# Mutating a nanobody against a Corynebacterium helix-turn-helix regulator

The target is a helix-turn-helix transcriptional regulator from Corynebacterium.

Target sequence, possibly a single domain: MNTLYSPGAIPVFELRHRVRLAREHASLSQGELAEASGLSRPGIAKIEQGSTKPRRTTLLLIALATGVDSYWLETGESPKTNAFRAPHPPDEHTS

Starting nanobody, numbered sequentially rather than by an antibody scheme: QVQLVESGGGLVQAGGSLRLSCVVSGSVSSNVVLGWYRQAPGKQRELVAAITSGGTPLYVDSVKGRFTISKDNAKKTVYLQMNSLKPEDTADYFCNLFDPDGDDGDVWGQGTQVTVSS

Predicted starting complex, target first:
């Protein structure tokens, strides 16, 4: 089977991109996120521009205000989950 | 400088209520967030609720609908009203103050123990 493919770099989401994604996921403006999280609007803007590195506590407020997972926001990684309530088929073990 | 003193913890039956208080002393900038954290034995300290300088409350999902954070600026006091308490709410509860735009300067209280018996 032929495929059309051009090799190239695969960009990685940085913290600034994840903060913007979290805000847009919640359908919030920067001003609305500032109100919801307790940061200033310029503070949000600086984080999204990458000119300020927020502390972990600040990221936790952003995560709560946007409803995203705080581990993902901080690290870019999916949180690990163990086998859940289903008695038998933990999906993690089939990969 | 800035000090936080918690009170109101204790032993309570499941389904009961407690009100935690945190008195803030000293000079506090106008842009701080006040919060309640808890730490159960063998677990990391976790946020429970926060209230922004503008009065917006934030809650973790496990306490929504049961806990209410509020503040009284005249008394320089932040409260956590805890209703419908469950054994899993058992922890040391800590008051916290910080500037979310700033570098550091988190202030912590000494903690107050809440024990919920089944």
């Amino acid at each position: 089977m032929n495929t059309l493919y051009s090799p190239g770099a695969i960009p990685v989401f940085e913290l600034r991109h994840r903060v913007r994604l979290a805000r847009e996921h919640a359908s919030l403006s920067q001003g609305e996120l500032a109100e919801a999280s307790g940061l200033s609007r310029p503070g949000i803007a600086k984080i999204e521009q990458g000119s300020t590195k927020p502390r972990r506590t600040t990221l936790l407020l952003i995560a709560l205000a946007t409803g995203v997972d705080s581990y993902w926001l901080e690290t870019g990684e999916s949180p690990k989950t163990n086998a859940f309530r289903a008695p038998h088929p933990p999906d993690e073990h089939t990969s | 400088q800035v000090q936080l003193v918690e009170s109101g913890g204790g032993l309570v039956q499941a389904g009961g209520s407690l009100r935690l208080s945190c008195v803030v002393s000293g000079s506090v900038s106008s842009n701080v967030v006040l919060g309640w954290y808890r730490q159960a034995p063998g677990k990391q300290r976790e946020l429970v609720a926060a209230i922004t300088s503008g009065g917006t409350p934030l809650y973790v999902d496990s306490v929504k609908g049961r806990f209410t954070i509020s503040k009284d600026n005249a008394k320089k006091t932040v409260y956590l009203q805890m209703n419908s308490l469950k054994p899993e709410d058992t922890a040391d509860y800590f008051c916290n103050l910080f500037d979310p735009d700033g570098d550091d300067g988190d202030v912590w209280g000494q903690g107050t123990q809440v024990t919920v018996s089944s």

Every structure and binding outcome here is a computational prediction, not an experimental measurement.

## F98L, D101N and D104W

This mutant ranks far worse than the starting design, which remains the current lead. In the binder's CDR3, Phe98 rests on target Thr57 and Leu61, while Asp101 hydrogen-bonds to target Ser40. Both change as peripheral Asp104 becomes tryptophan, but without a reliable pose, no single mutation can be blamed.

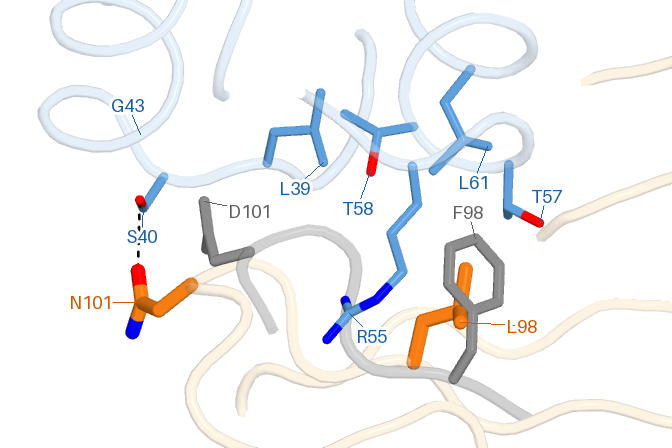
F98L and D101N near target Ser40, Thr57 and Leu61, with old side chains gray, new ones orange and target residues blue. Dashes in these pictures mark polar contacts in a single prediction; the description keeps to bonds found in a majority of the models.

## T52N, P100V and D103W

These mutations are predicted to be tolerated, with no gain, and are not kept. Binder Asn52 adds a hydrogen bond to target Glu35's backbone, and the Val100 and Gly102 backbones bond to target Arg55. That may offset the lost bonds to target Thr58 and Ser40.

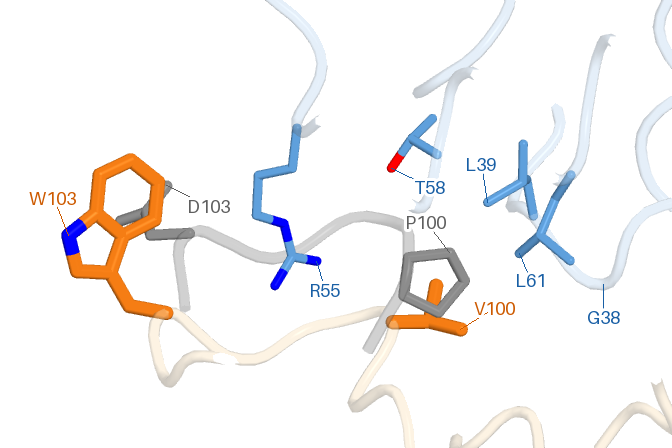
P100V and D103W with target Leu39, Arg55 and Thr58.

## D104P and D106Y

The pair scores about level with the current lead, which stays. Binder Asp106's salt bridge to target Arg55 gives way to a tyrosine that packs against and hydrogen-bonds to target Thr57. The binder's Pro104 and Gly102 backbones pick up Arg55, so the salt bridge seems replaceable.

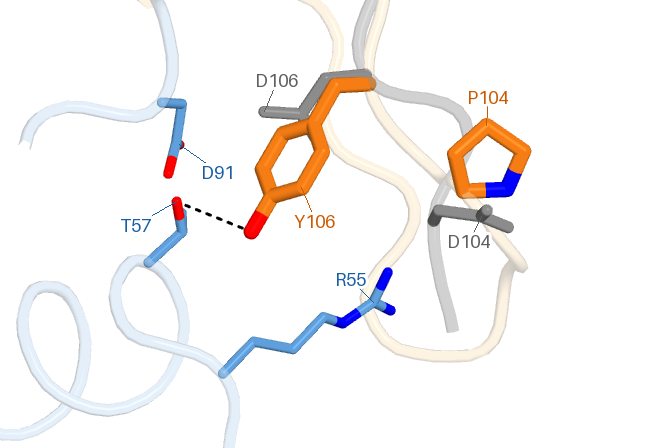
D106Y and D104P near target Arg55 and Thr57, with the old binder overlaid on the new pose.

## L58F, F98Y and G105A

This mutant scores below the current lead and is dropped. Binder Phe58 trades target Leu64 for Ala36 and Ser37, while binder Tyr98 leaves target Leu61 and hydrogen-bonds to Thr58. The pose moves, and losing these nonpolar leucine contacts may be part of the cost.

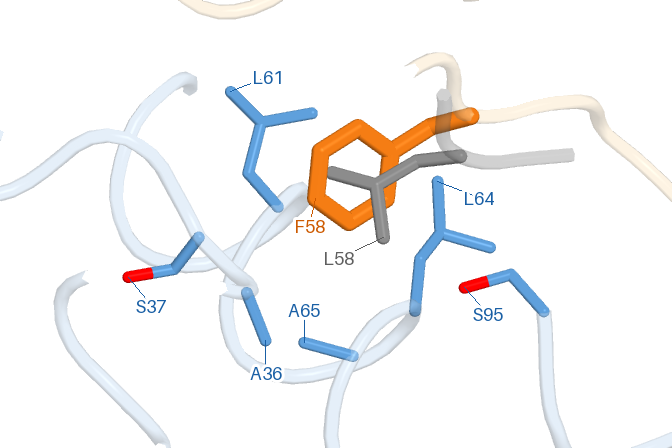
L58F among target Ala36, Ser37, Leu64 and Ala65.

## V33L, T56R and F98S

The combination ranks about the same, leaving the current lead in place. Binder Ser98 loses the ring's packing, and Leu33 moves from target Leu61 to Gly38 and Leu39. New contacts may compensate: binder Tyr37 covers target Thr57, binder Arg56 bonds to target Glu35's backbone, and binder Gln44 bonds to the target's own Arg56.

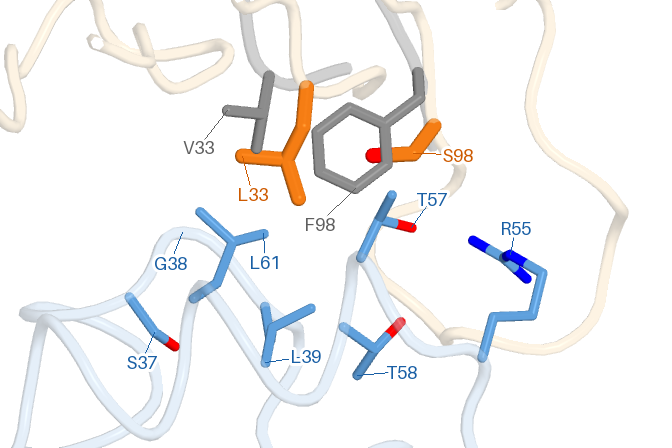
V33L and F98S with target Gly38, Leu39, Thr57 and Leu61.

## V33W, P100T and D104Q

Together these are predicted to be severely damaging and are discarded. Binder Val33 and Pro100 normally meet target Leu61 and Leu39, respectively. Tryptophan may be too large at position 33, although the mutant's placement is too uncertain to tell.

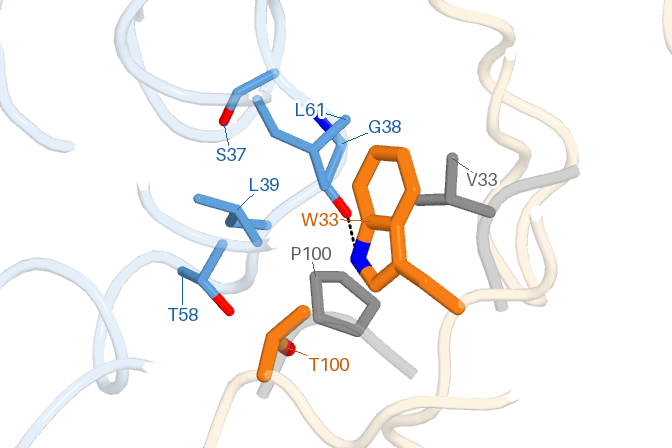
V33W and P100T beside target Leu39, Thr58 and Leu61.

## L58W and D106H

The mutant scores far below the current lead and is set aside. It puts a large indole where binder Leu58 fits against target Leu64 and Ala65, and removes the charge paired with target Arg55. Either could matter, and no dependable complex emerges.

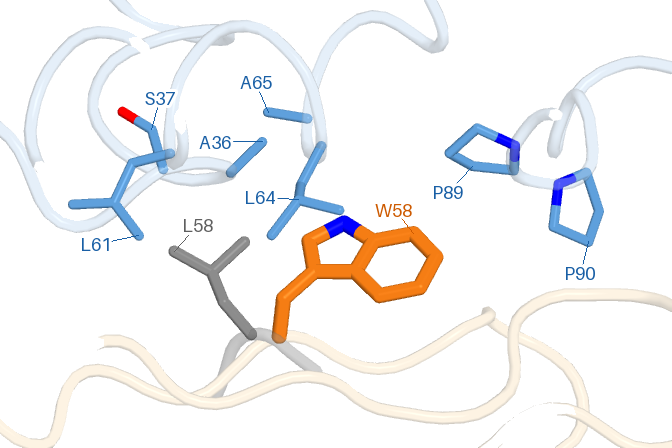
L58W near target Leu61, Leu64 and Ala65.

## F98L, D99V and D101N

This set also ranks far worse and is dropped, with its binding mode unresolved. Binder Asp99 bonds to target Arg55 through its backbone, which valine could in principle preserve. F98L and D101N now recur in a large loss, casting suspicion on them without isolating either.

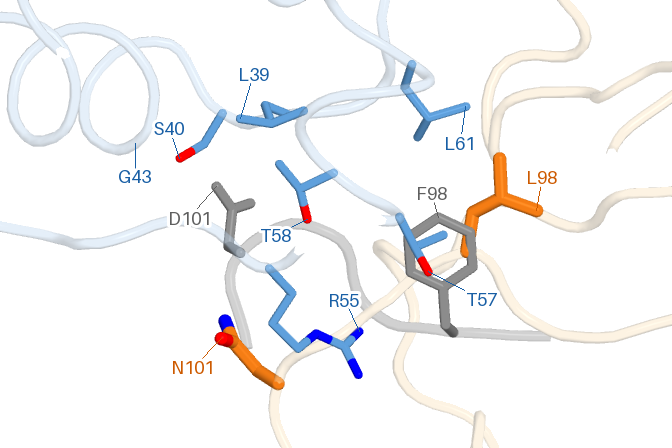
F98L and D101N overlaid on the earlier pose, near target Ser40, Thr57 and Leu61.

## T56V and D103T

This pair ranks better and becomes the current lead. Before and after, binder position 56 only grazes target Glu35 and Ala36, and position 103 only grazes target Arg55. The mutations remove a hydroxyl from CDR2 and a charge from the acidic CDR3, but the contacts do not explain the gain.

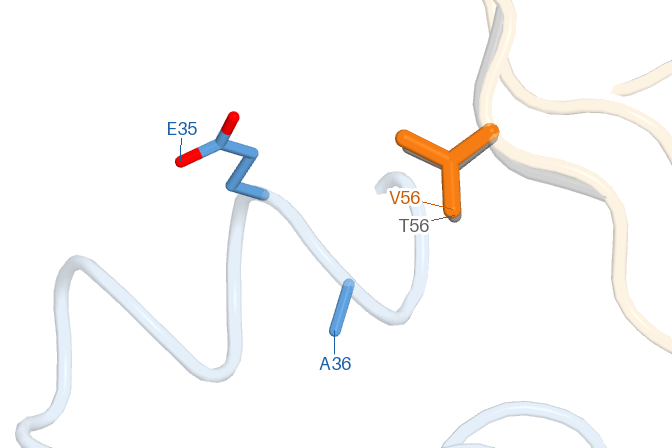
T56V beside target Glu35 and Ala36, with the old binder overlaid on the new pose.

## F98M and G102T

The mutant scores above the current lead, and both mutations carry forward. Binder Met98, flexible and nonpolar, preserves the packing on target Thr57 and Leu61. Binder Thr102 takes over from Asp104 in making a backbone bond to target Arg55, and binder Val33 gains target Gly38. A closer fit or a less floppy loop could be responsible.

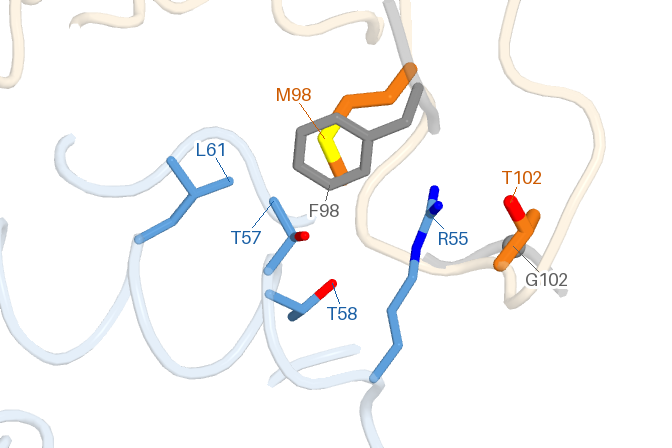
F98M and G102T with target Arg55, Thr57 and Leu61.

## L58I, T103S and D106N

These mutations are predicted to be very damaging, so none is kept. Isoleucine moves the branch point of the side chain facing target Leu64 and Ala65, and asparagine cannot form a salt bridge with target Arg55. Both explanations are tentative, since the mutant has no trustworthy pose.

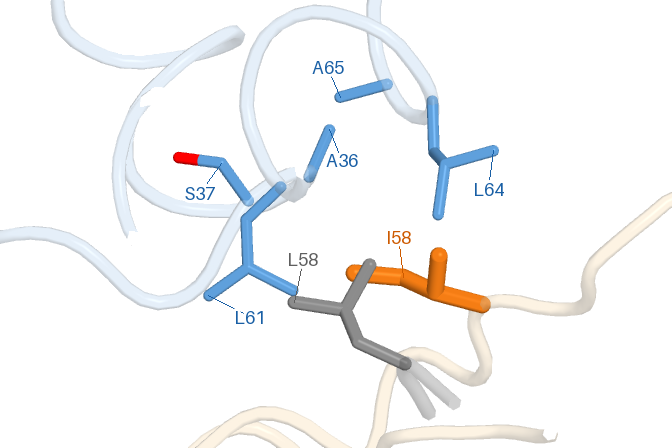
L58I beside target Leu64 and Ala65.

## N31R and D101P

The pair ranks far worse and is discarded. Binder Asn31 merely brushes the target's Gly38 to Ser40 loop, whereas binder Asp101 hydrogen-bonds to it. Proline removes the carboxylate and constrains the backbone, while arginine adds bulk nearby. Either might explain why no convincing complex appears.

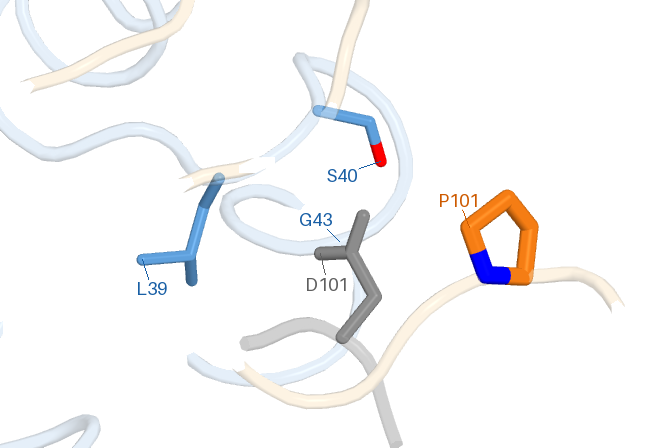
D101P overlaid on the earlier pose, with target Leu39, Ser40 and Gly43.

## V56Y and D101H

This mutant scores far below the current lead, which stands. Binder Tyr56 now leans on target Ala36. Binder His101 retains its packing and the bond to target Ser40's backbone, but loses the bond to the serine hydroxyl. A small acid may suit this spot better, though the contact changes seem modest for such a drop.

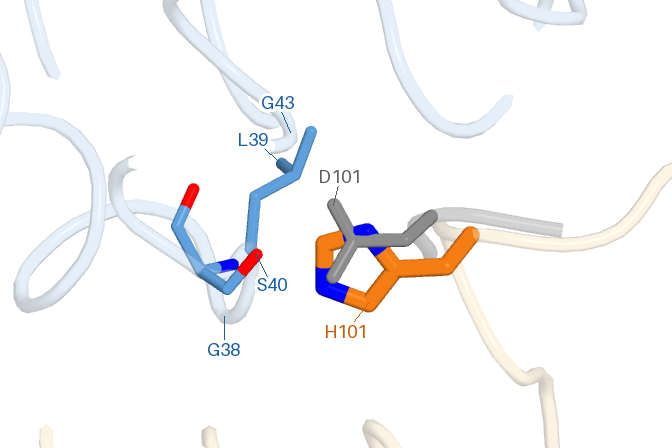
D101H next to target Leu39 and Ser40.

## V56L and P100Y

The combination ranks far worse and is not adopted. Binder Val56 is peripheral, but Pro100 nestles against target Leu39 and Thr58. Tyrosine may overfill that space, though the prediction settles on no clear pose.

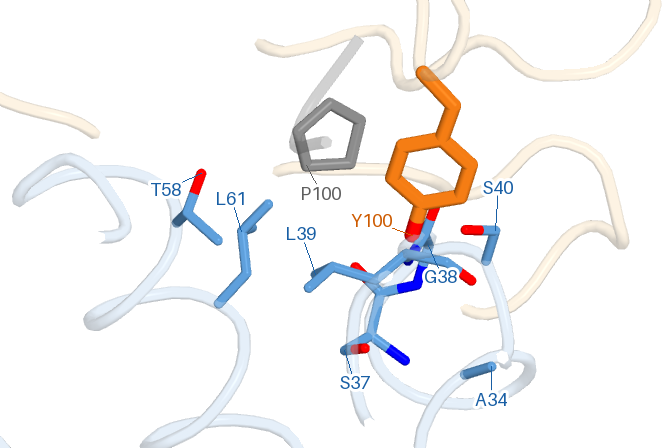
P100Y overlaid on the earlier pose, among target Leu39, Thr58 and Leu61.

## T103M and D104W

This pair is predicted to be strongly damaging and is dropped. Like their predecessors, both residues scarcely reach target Arg55. Yet the binder repositions, and despite new contacts elsewhere, its Asp99, Pro100 and Asp101 lose hydrogen bonds to target Arg55, Thr58 and Ser40. The added bulk may reshape CDR3.

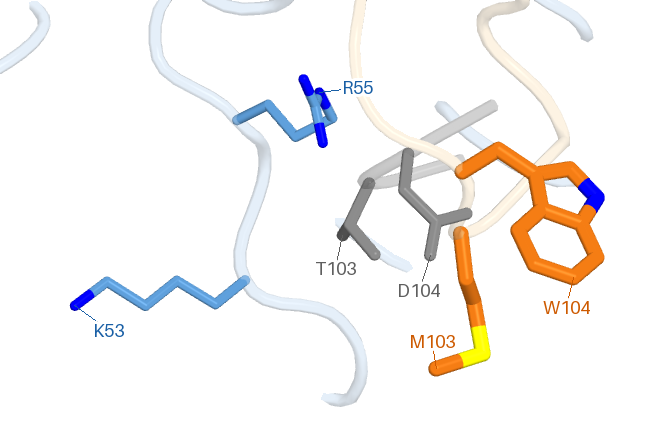
D104W and T103M near target Lys53 and Arg55.

## M98W and D104W

The mutant scores far below the current lead and is discarded, with no credible docked structure. Tryptophan may crowd target Thr57 and Leu61 where binder Met98 fits. D104W again accompanies a large loss, though always alongside other mutations.

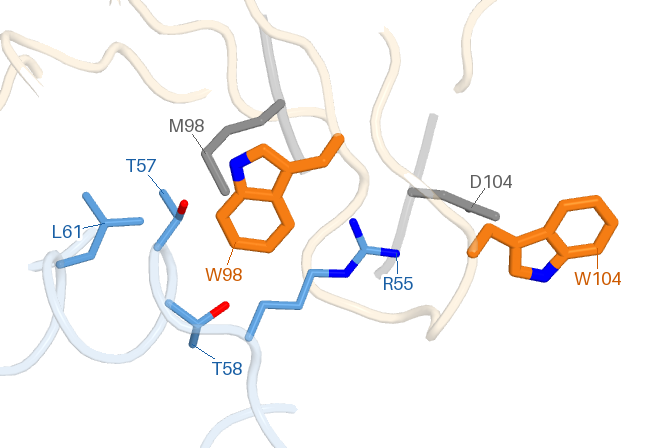
M98W and D104W with target Arg55, Thr57 and Leu61.

## S29P, L34N and G105P

These mutations are predicted to be advantageous and join the current lead. None of these binder positions holds a lasting target contact before or after, although binder Asp104 regains its backbone bond to target Arg55. The prolines may stiffen CDR1 and CDR3 in useful shapes, but the contributions cannot be separated.

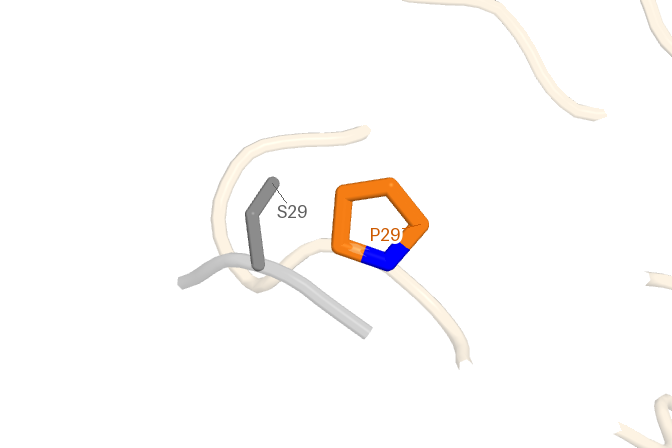
S29P, with no target residue close enough to draw.

## T52L and D101S

This mutant ranks far worse and is not kept. Binder Leu52 adds target Ser37 to the existing Gly38 contact, but binder Ser101 lets go of target Leu39 and Ser40. The pose changes and backbone bonds to target Arg55 and Thr58 disappear, perhaps because serine lacks aspartate's reach and charge.

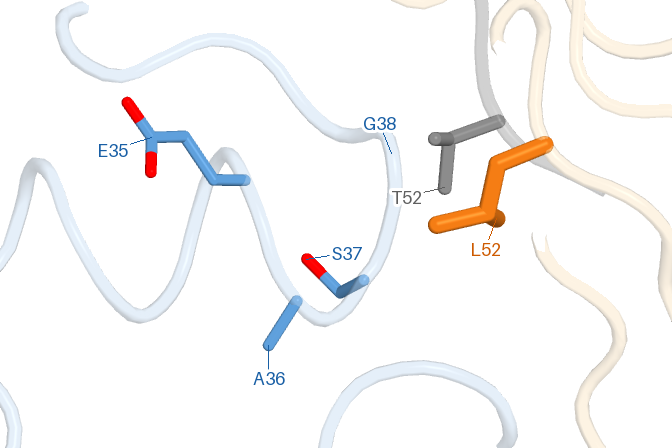
T52L beside target Ser37 and Gly38.

## The final design and what the predictions favor

The best design carries S29P, L34N, T56V, F98M, G102T, D103T and G105P, and ranks far better than the start.

Final sequence: QVQLVESGGGLVQAGGSLRLSCVVSGSVPSNVVNGWYRQAPGKQRELVAAITSGGVPLYVDSVKGRFTISKDNAKKTVYLQMNSLKPEDTADYFCNLMDPDTTDPDVWGQGTQVTVSS

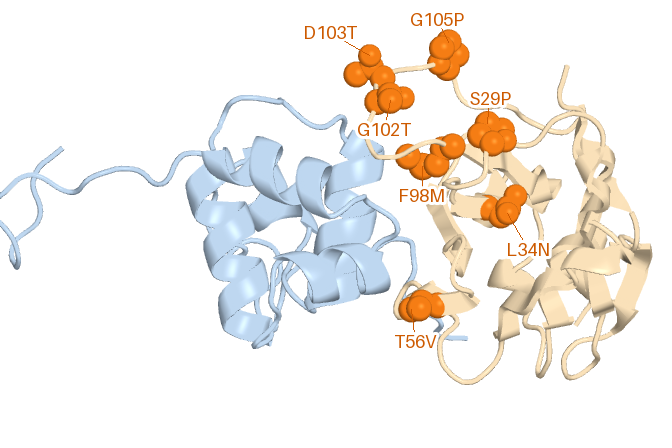
The whole final complex, with the target pale blue, the binder pale orange and the mutated side chains as orange spheres.

The predictions favor moderately sized nonpolar side chains along the target helix running through Thr57 to Ala65: binder Val33 and Met98 on Leu61, Leu47 on Leu60, and Leu58 on Leu64 and Ala65. At the target's Gly38 to Ser40 loop, they favor the binder's compact Thr52, Pro100 and Asp101. Every mutant replacing Asp101 ranks far worse, although none changes it alone and some tolerated mutants lose its contacts.

Target Arg55 is best served by backbone hydrogen bonds from binder Asp99, Thr102 and Asp104, plus a salt bridge from Asp106 that other contacts can apparently replace. The predictions argue against aromatics at binder positions 33, 58 and 100 and tryptophan at 98 or 104, though this evidence all comes from combined mutations. The gains come from preserving the central contacts while adjusting the loops around them.